# Designing a nanobody against a cyclophilin-like domain

The target is a cyclophilin-like domain-containing protein from Bacillota.

Target sequence: MKIRVTNNDLTIDYELNDSSAAKDLFSQLPITTEIKNYSDDEKIFYPKELDTSSTPSANAQAGDLGYFAPWGDVVLYYKDFGSYPGLYVLGKVINGKDNIEKLSGQVTISKLD

Starting nanobody, numbered sequentially along the chain: QVKLQQSGGGLVQPGGSLRLSCAASESVFSLSILGWYRQAPGNQRELVATINPNGYTKYADSVKGRFTISRDNAKNTVYLQMNNLEPGDTAVYYCNLKYYDRGVPPKDYWGQGTQVTVSS

Here is the predicted structure of the unmutated complex.
């Protein structure tokens, strides 16, 4: 499963893992939403709730796509973070890693497969 | 330190309604999971409802369709609307605030409790 995040200027592509939450995210696409900054290491957006029942915990590194179940946000990491209770990994960047930190405004998340 | 102030309990007849309120003293409310729990005498405390920062709700099966959790981030207040009350809903109700923020140790806060009594 591959996805694209774009704001008409910048594009980032991810390969999703085979987890329950990754499959749930994929099934909700396309999503048009506002990308938000959080801290100095994350870009975030809010899907409908993802099923984390068979989803691996994150050891988040730059380029990882995460899901933070307590807030219900998908996280685009552009710096290393590590682990935290309720933080899961959904996938990893395959294109546009350097665009993550620059991403802003309204984005569309869509299927590439 | 987060303080949670509850209000709105009391005595009601079966089939009646009550609205519980819980106001937080702190701005972390909007990033927190809010919940209502209840405990009847001799029982364990049980989950009634939660609402996450994204607005997603979960309910105990015993209250689905009768209870509604909601939040007002501008007032730092979580509500539980309880309709069609039954004697089995009699308990002390506790509001709960769970603060999970990446890079900060998780924090868990409880209100003082409010009695709800449903009797014929």
């Amino acid at each position: 499963m591959k996805i694209r995040v774009t704001n008409n200027d910048l594009t980032i592509d991810y390969e999703l893992n085979d987890s329950s939450a990754a499959k749930d995210l994929f099934s909700q696409l396309p999503i048009t939403t506002e990308i938000k900054n959080y801290s100095d290491d994350e870009k975030i957006f809010y899907p409908k709730e993802l099923d984390t029942s068979s989803t691996p915990s994150a050891n988040a590194q730059a380029g990882d796509l995460g899901y933070f179940a307590p807030w219900g946000d998908v996280v685009l990491y552009y710096k290393d973070f590590g682990s935290y209770p309720g933080l899961y990994v959904l996938g990893k960047v395959i294109n546009g890693k350097d665009n993550i930190e620059k991403l802003s405004g309204q984005v569309t998340i869509s299927k590439l497969d | 330190q987060v303080k949670l102030q509850q209000s709105g309990g009391g005595l009601v007849q079966p089939g009646g309604s009550l609205r519980l309120s819980c106001a937080a003293s702190e701005s972390v409310f909007s990033l927190s999971i809010l919940g209502w729990y209840r405990q009847a005498p001799g029982n364990q405390r049980e989950l009634v409802a939660t609402i996450n920062p994204n607005g997603y709700t979960k309910y105990a099966d015993s209250v689905k369709g009768r209870f509604t959790i909601s939040r007002d981030n501008a007032k730092n207040t979580v509500y539980l609307q309880m309709n069609n009350l039954e004697p089995g809903d009699t308990a002390v109700y506790y509001c709960n605030l769970k603060y999970y923020d990446r890079g900060v140790p998780p924090k868990d806060y409880w209100g003082q409790g409010t009695q709800v009594t449903v009797s014929s």

All structures and binding outcomes here are computed predictions, and none comes from an experiment.

## CDR3 and the neighbouring loops

What happens when the binder takes I33P in CDR1 and D101A in CDR3? The design ranks worse than the start, and both changes are dropped. I33 originally rests against target P70, while D101 touches target W71 and hydrogen-bonds to target Y38 and, through its backbone, Y84. Alanine cannot make the side-chain bond, and proline may distort CDR1, but the variant has no reliable pose in which to check either idea.

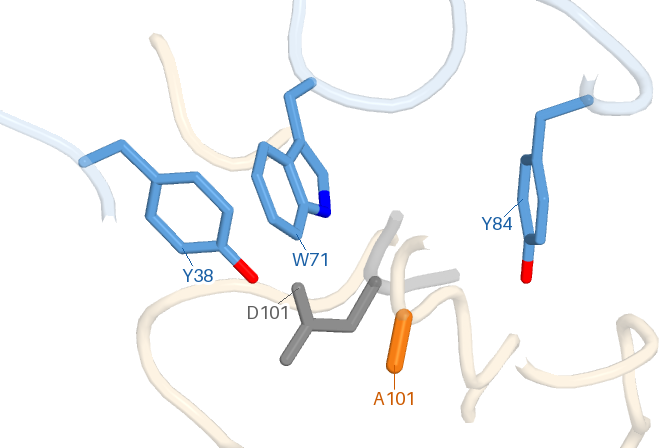
Binder change D101A is shown with target Y38, W71 and Y84, the old side chain in gray, the new one in orange and target residues in blue. In every panel, a dashed line is a polar contact in that particular model; the description keeps to bonds found in a majority of the models.

How does Y56L in CDR2 fare with R102Y in CDR3? The pair is expected to hurt and is set aside. Binder Y56 hydrogen-bonds to target E49, and R102 lies among target F68, W71, F81 and Y84, forming salt bridges with target E42 and D73. The variant's placement is uncertain, but losing the hydroxyl, the positive charge or both could explain the result.

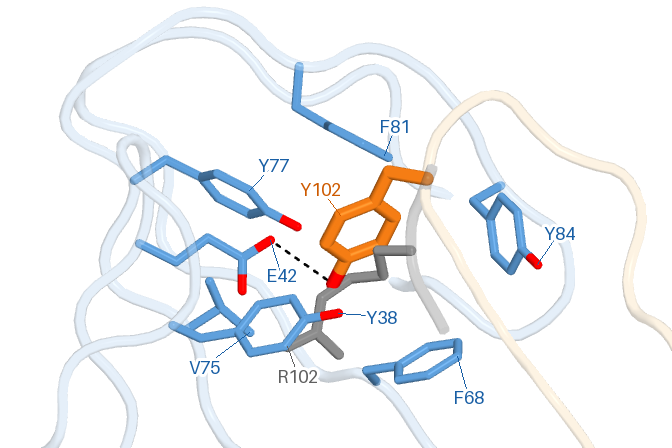
Binder change R102Y is shown with target E42, F68, F81 and Y84.

What about P53A in CDR2 with R102E? This also ranks worse, so the start remains the best design so far. Binder P53 leans on target W71, and alanine offers less surface to do so. Glutamate at 102 would bring a negative charge toward the acidic target residues E42 and D73. Repulsion is plausible, though no dependable pose shows it.

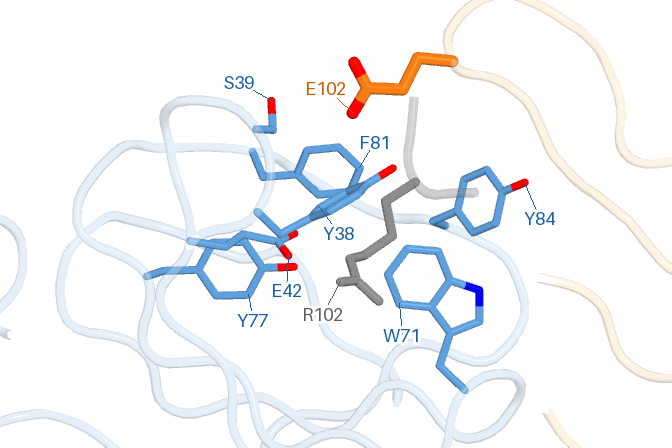
Binder change R102E, with the variant laid onto the earlier design's pose, is shown near target Y38, E42, F81 and Y84.

What does Y100N in CDR3 do alone? It is expected to hurt, and tyrosine stays. Binder Y100 fits against target F68, P70 and Y84, and its backbone hydrogen-bonds to target W71. The variant cannot be placed with confidence, but a small polar amide probably cannot replace a broad ring among these largely nonpolar surfaces.

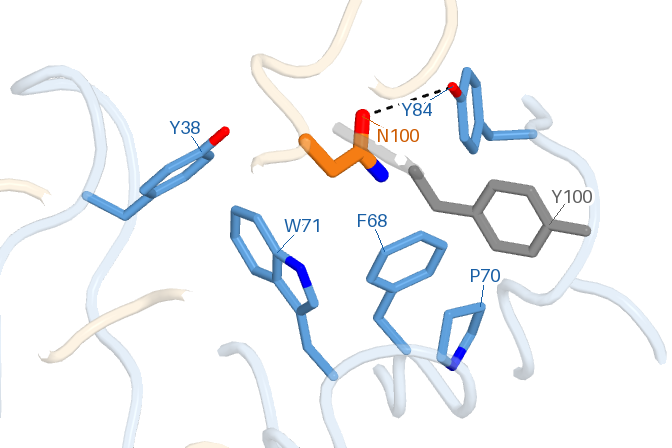
Binder change Y100N is shown with target F68, P70, W71 and Y84.

## Around target P70 and W71

How do P53V and Y56F perform together in CDR2? They rank better, giving a new best design so far. Where P53 met target W71, V53 also touches target P70 and forms a backbone-to-backbone hydrogen bond with it. F56 stays against target E49 without tyrosine's hydrogen bond. Nearby, binder N52 gains contact with target P70 and a bond to the backbone of target A69, although some contacts elsewhere are lost, including that of binder Y100 with target F68. Valine has the backbone NH that proline lacks, which may help seat the loop, but the credit belongs to the pair.

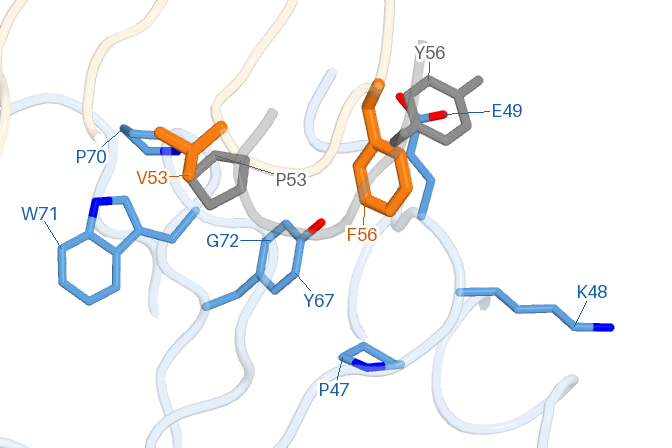
Binder changes Y56F and P53V are shown with target K48, E49, P70 and W71.

What follows from adding I33V in CDR1? It is expected to help and is carried forward. Valine touches target P70 just as isoleucine did, while binder Y100 regains target F68 and R102 gains contact with target Y84. Trimming one carbon may let CDR3 settle more closely while preserving the nonpolar contact.

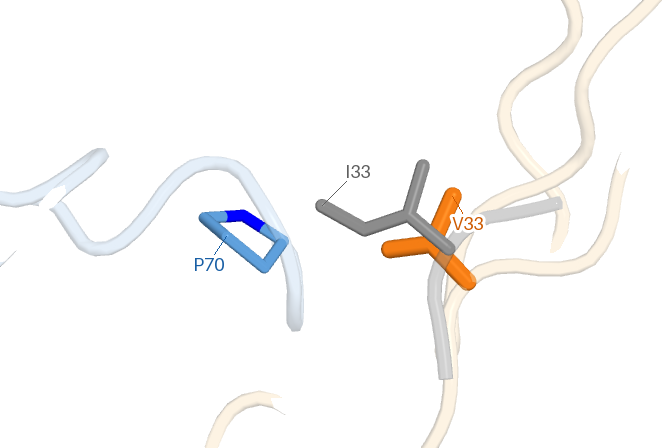
Binder change I33V is shown beside target P70.

Where do L31R in CDR1 and G103D in CDR3 leave the design? It ranks about level with the best design so far, and neither is kept. R31 retains leucine's contact with target W71 and adds a backbone hydrogen bond to it, but binder Y100 loses its own bond there. G103 only grazed target F81 and Y84, and D103 only grazes target S39. The gains and losses may cancel.

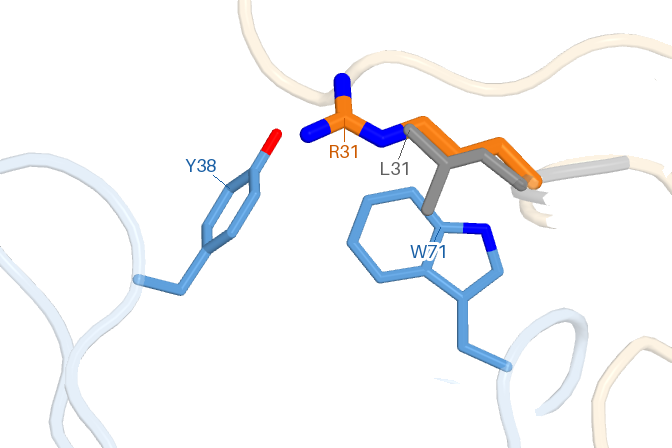
Binder change L31R is shown with target Y38 and W71.

And if the same positions take L31F and G103I? The ranking is again essentially unchanged, so L31 and G103 stay. F31 lies against target W71 and bonds to it through the backbone, while I103 merely brushes target Y84. Binder Y100 and D101 lose hydrogen bonds to target W71 and Y38, respectively. Position 31 seems to accept quite different large side chains beside the tryptophan.

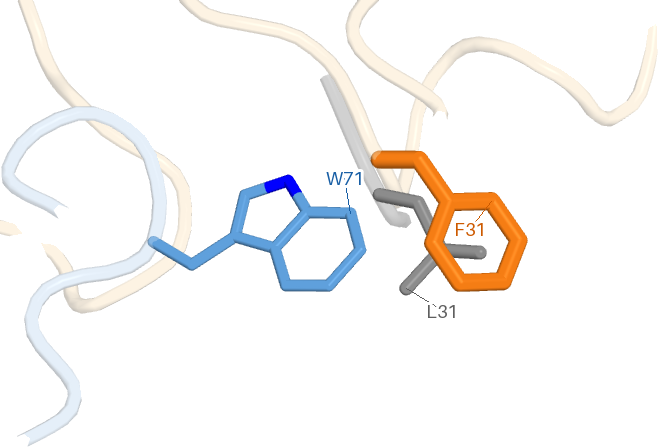
Binder change L31F is shown beside target W71.

## The acidic patch and the surface facing CDR2

What is the effect of V33I with R102P? The design ranks far worse and is discarded. Restoring isoleucine undoes a favourable change beside target P70. Proline removes the charge that paired with target E42 and D73, and it may also bend CDR3 out of shape. With no trustworthy pose, the structural cause remains uncertain.

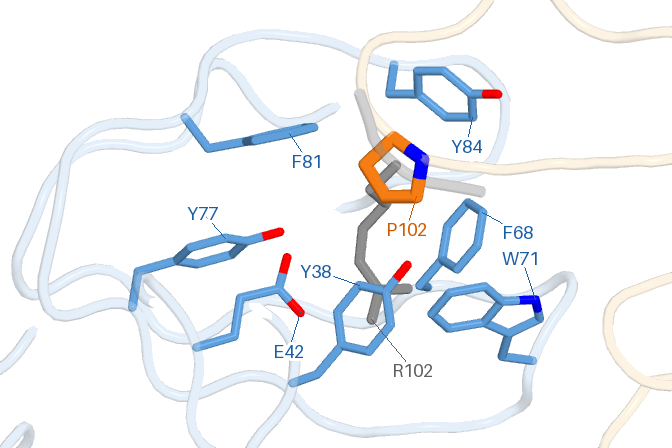
Binder change R102P is shown with target Y38, E42, F68, F81 and Y84.

How does CDR2 respond to N52S and V53F? Together they are expected to hurt greatly, and neither is retained. S52 loses asparagine's hydrogen bond to the backbone of target A69 and scarcely reaches target P70. F53 meets target Y46 and W71 but gives up valine's contact and backbone bond with target P70. Serine may be too short, phenylalanine too bulky, or both.

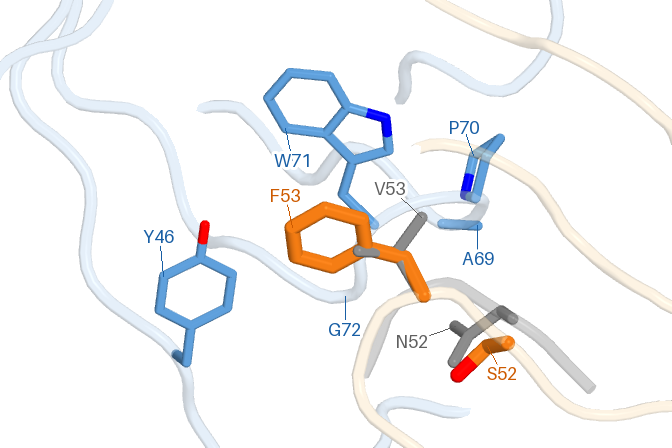
Binder changes V53F and N52S are shown with target Y46, A69, P70 and W71.

What comes of V33Y with R102T? This ranks far worse, leaving the best design so far in place. Tyrosine may crowd the spot where valine meets target P70, and threonine has neither the reach nor the charge to pair with target E42 and D73. Both explanations are inferences, since the model finds no convincing placement for the variant.

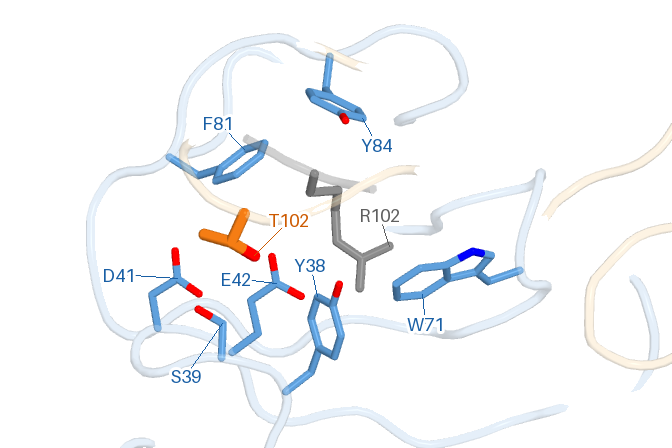
Binder change R102T is shown with target Y38, E42, F81 and Y84.

How does F56Y in CDR2 fare alongside G103M in CDR3? The design ranks worse and is dropped. Y56 keeps phenylalanine's contacts with target K48 and E49 and adds hydrogen bonds to the target backbone at P47 and E49. M103, like glycine, hardly touches the target. Meanwhile, binder D101 trades its side-chain bond to target Y38 for a backbone one and loses its bond to target Y84. New hydrogen bonds in one loop need not improve the whole interface.

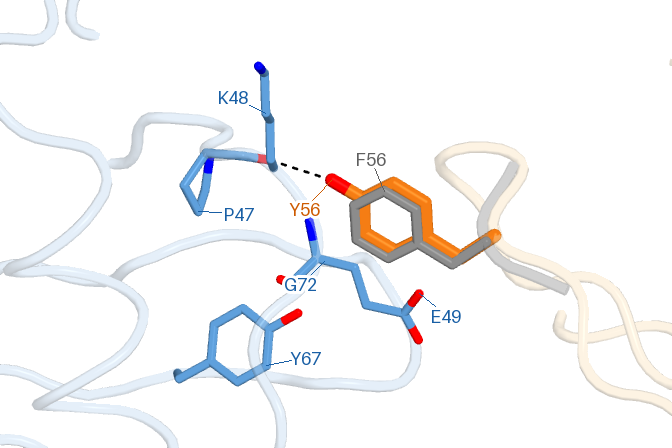
Binder change F56Y is shown with target P47, K48 and E49.

What do N54S in CDR2 and K107A in CDR3 do? They are expected to help greatly, and both join the best design so far. N54 only skimmed target Y46, P47, W71 and G72, whereas S54 hydrogen-bonds to the backbone of target W71. A short hydroxyl side chain may suit this space better than an amide. Neither lysine nor alanine at 107 makes lasting contact with the target, so the contacts cannot explain any share that change has in the gain.

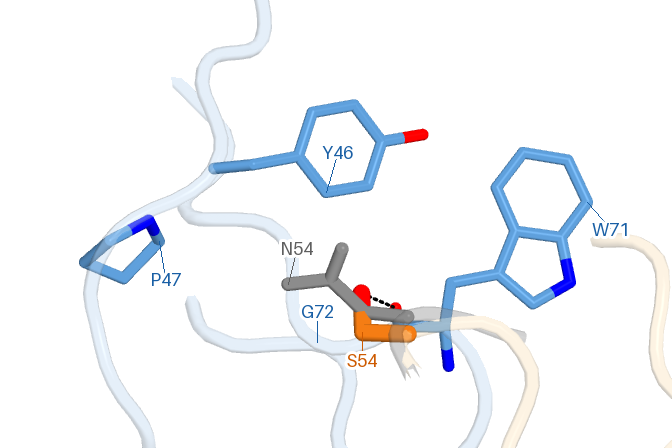
Binder change N54S is shown with target Y46, P47, W71 and G72.

What happens with F56L alone? The design ranks far worse, so F56 stays. Phenylalanine lies along target K48 and E49, while leucine keeps only E49. A flat ring probably covers the carbon-rich stems of these charged side chains better than a smaller, branched group does.

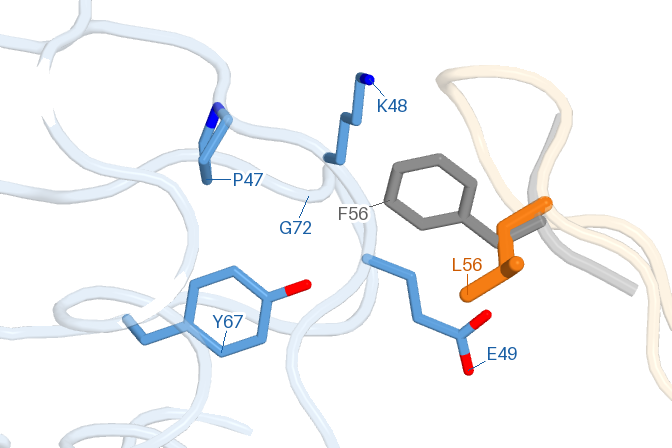
Binder change F56L is shown with target P47, K48, E49 and Y67.

How do R102K and G103K affect CDR3? The design ranks about the same, and neither change is adopted. K102 preserves arginine's salt bridges with target E42 and D73, suggesting that positive charge matters more here than arginine's exact shape. K103 reaches beyond glycine to make a hydrogen bond with target S39 and a salt bridge with target D41. These bring no net gain, though they could be masking a cost of R102K.

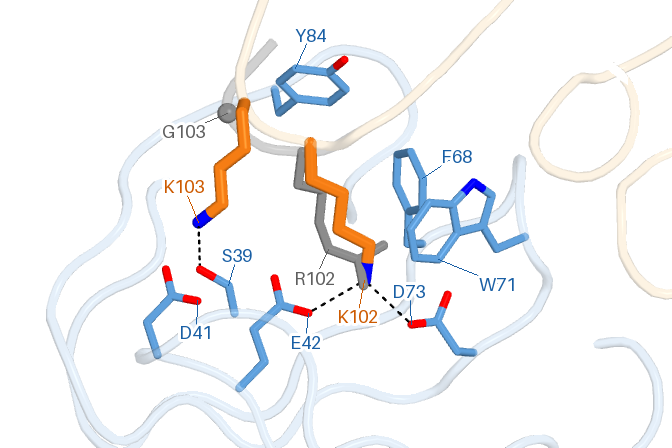
Binder changes R102K and G103K are shown with target S39, D41, E42 and D73.

What results from N52L with F56Y in CDR2? The pair is expected to hurt greatly and is not kept. L52 cannot make asparagine's side-chain bond to target A69 and only brushes that loop, while binder V53 loses its backbone bond to target P70. Y56 touches target E49 but no longer K48. Loss of the N52 anchor is a plausible cause, although F56Y may contribute.

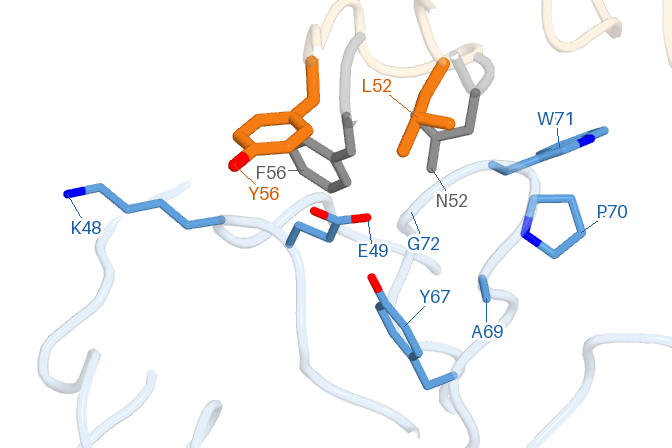
Binder changes N52L and F56Y are shown with target K48, E49, A69 and P70.

## The whole interface

The best design overall carries I33V, P53V, N54S, Y56F and K107A. It ranks far better than the start, and its interface is predicted with confidence.

Final sequence: QVKLQQSGGGLVQPGGSLRLSCAASESVFSLSVLGWYRQAPGNQRELVATINVSGFTKYADSVKGRFTISRDNAKNTVYLQMNNLEPGDTAVYYCNLKYYDRGVPPADYWGQGTQVTVSS

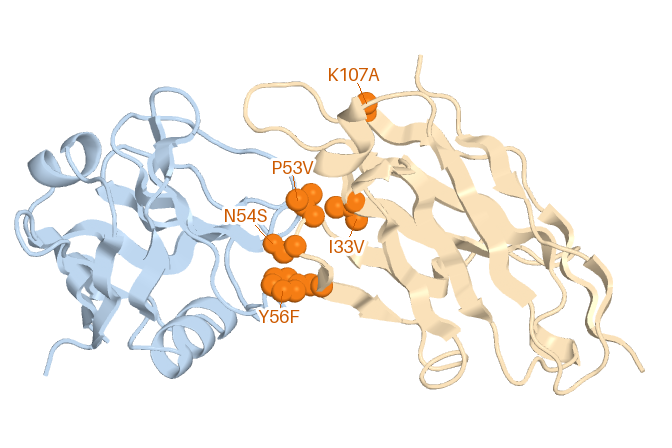
The final complex is shown with the target in pale blue, the binder in pale orange and the side chains that differ from the start as orange spheres.

In CDR3, the predictions favour an aromatic Y100 against target F68, P70 and Y84, and a long, positive side chain at 102 for target E42 and D73. Binder D101 hydrogen-bonds to target Y38, while the V104 backbone and P106 engage target Y84.

Along target A69 to W71, they favour compact side chains and hydrogen bonds to the target backbone. Binder V33 supplies a small nonpolar contact, and N52, V53 and S54 supply the bonds. Binder position 56 does best with a ring against target K48 and E49. The evidence for V53 is tied to Y56F, however, and that for S54 to K107A. Binder positions 31 and 103 appear more tolerant, with no clear gain from changing them.

The predictions argue against asparagine at binder position 100 and leucine at 56. From paired changes, and so less certainly, they also argue against removing the positive charge at 102, replacing N52 or D101, putting proline at 33, or placing bulky rings at 33 or 53.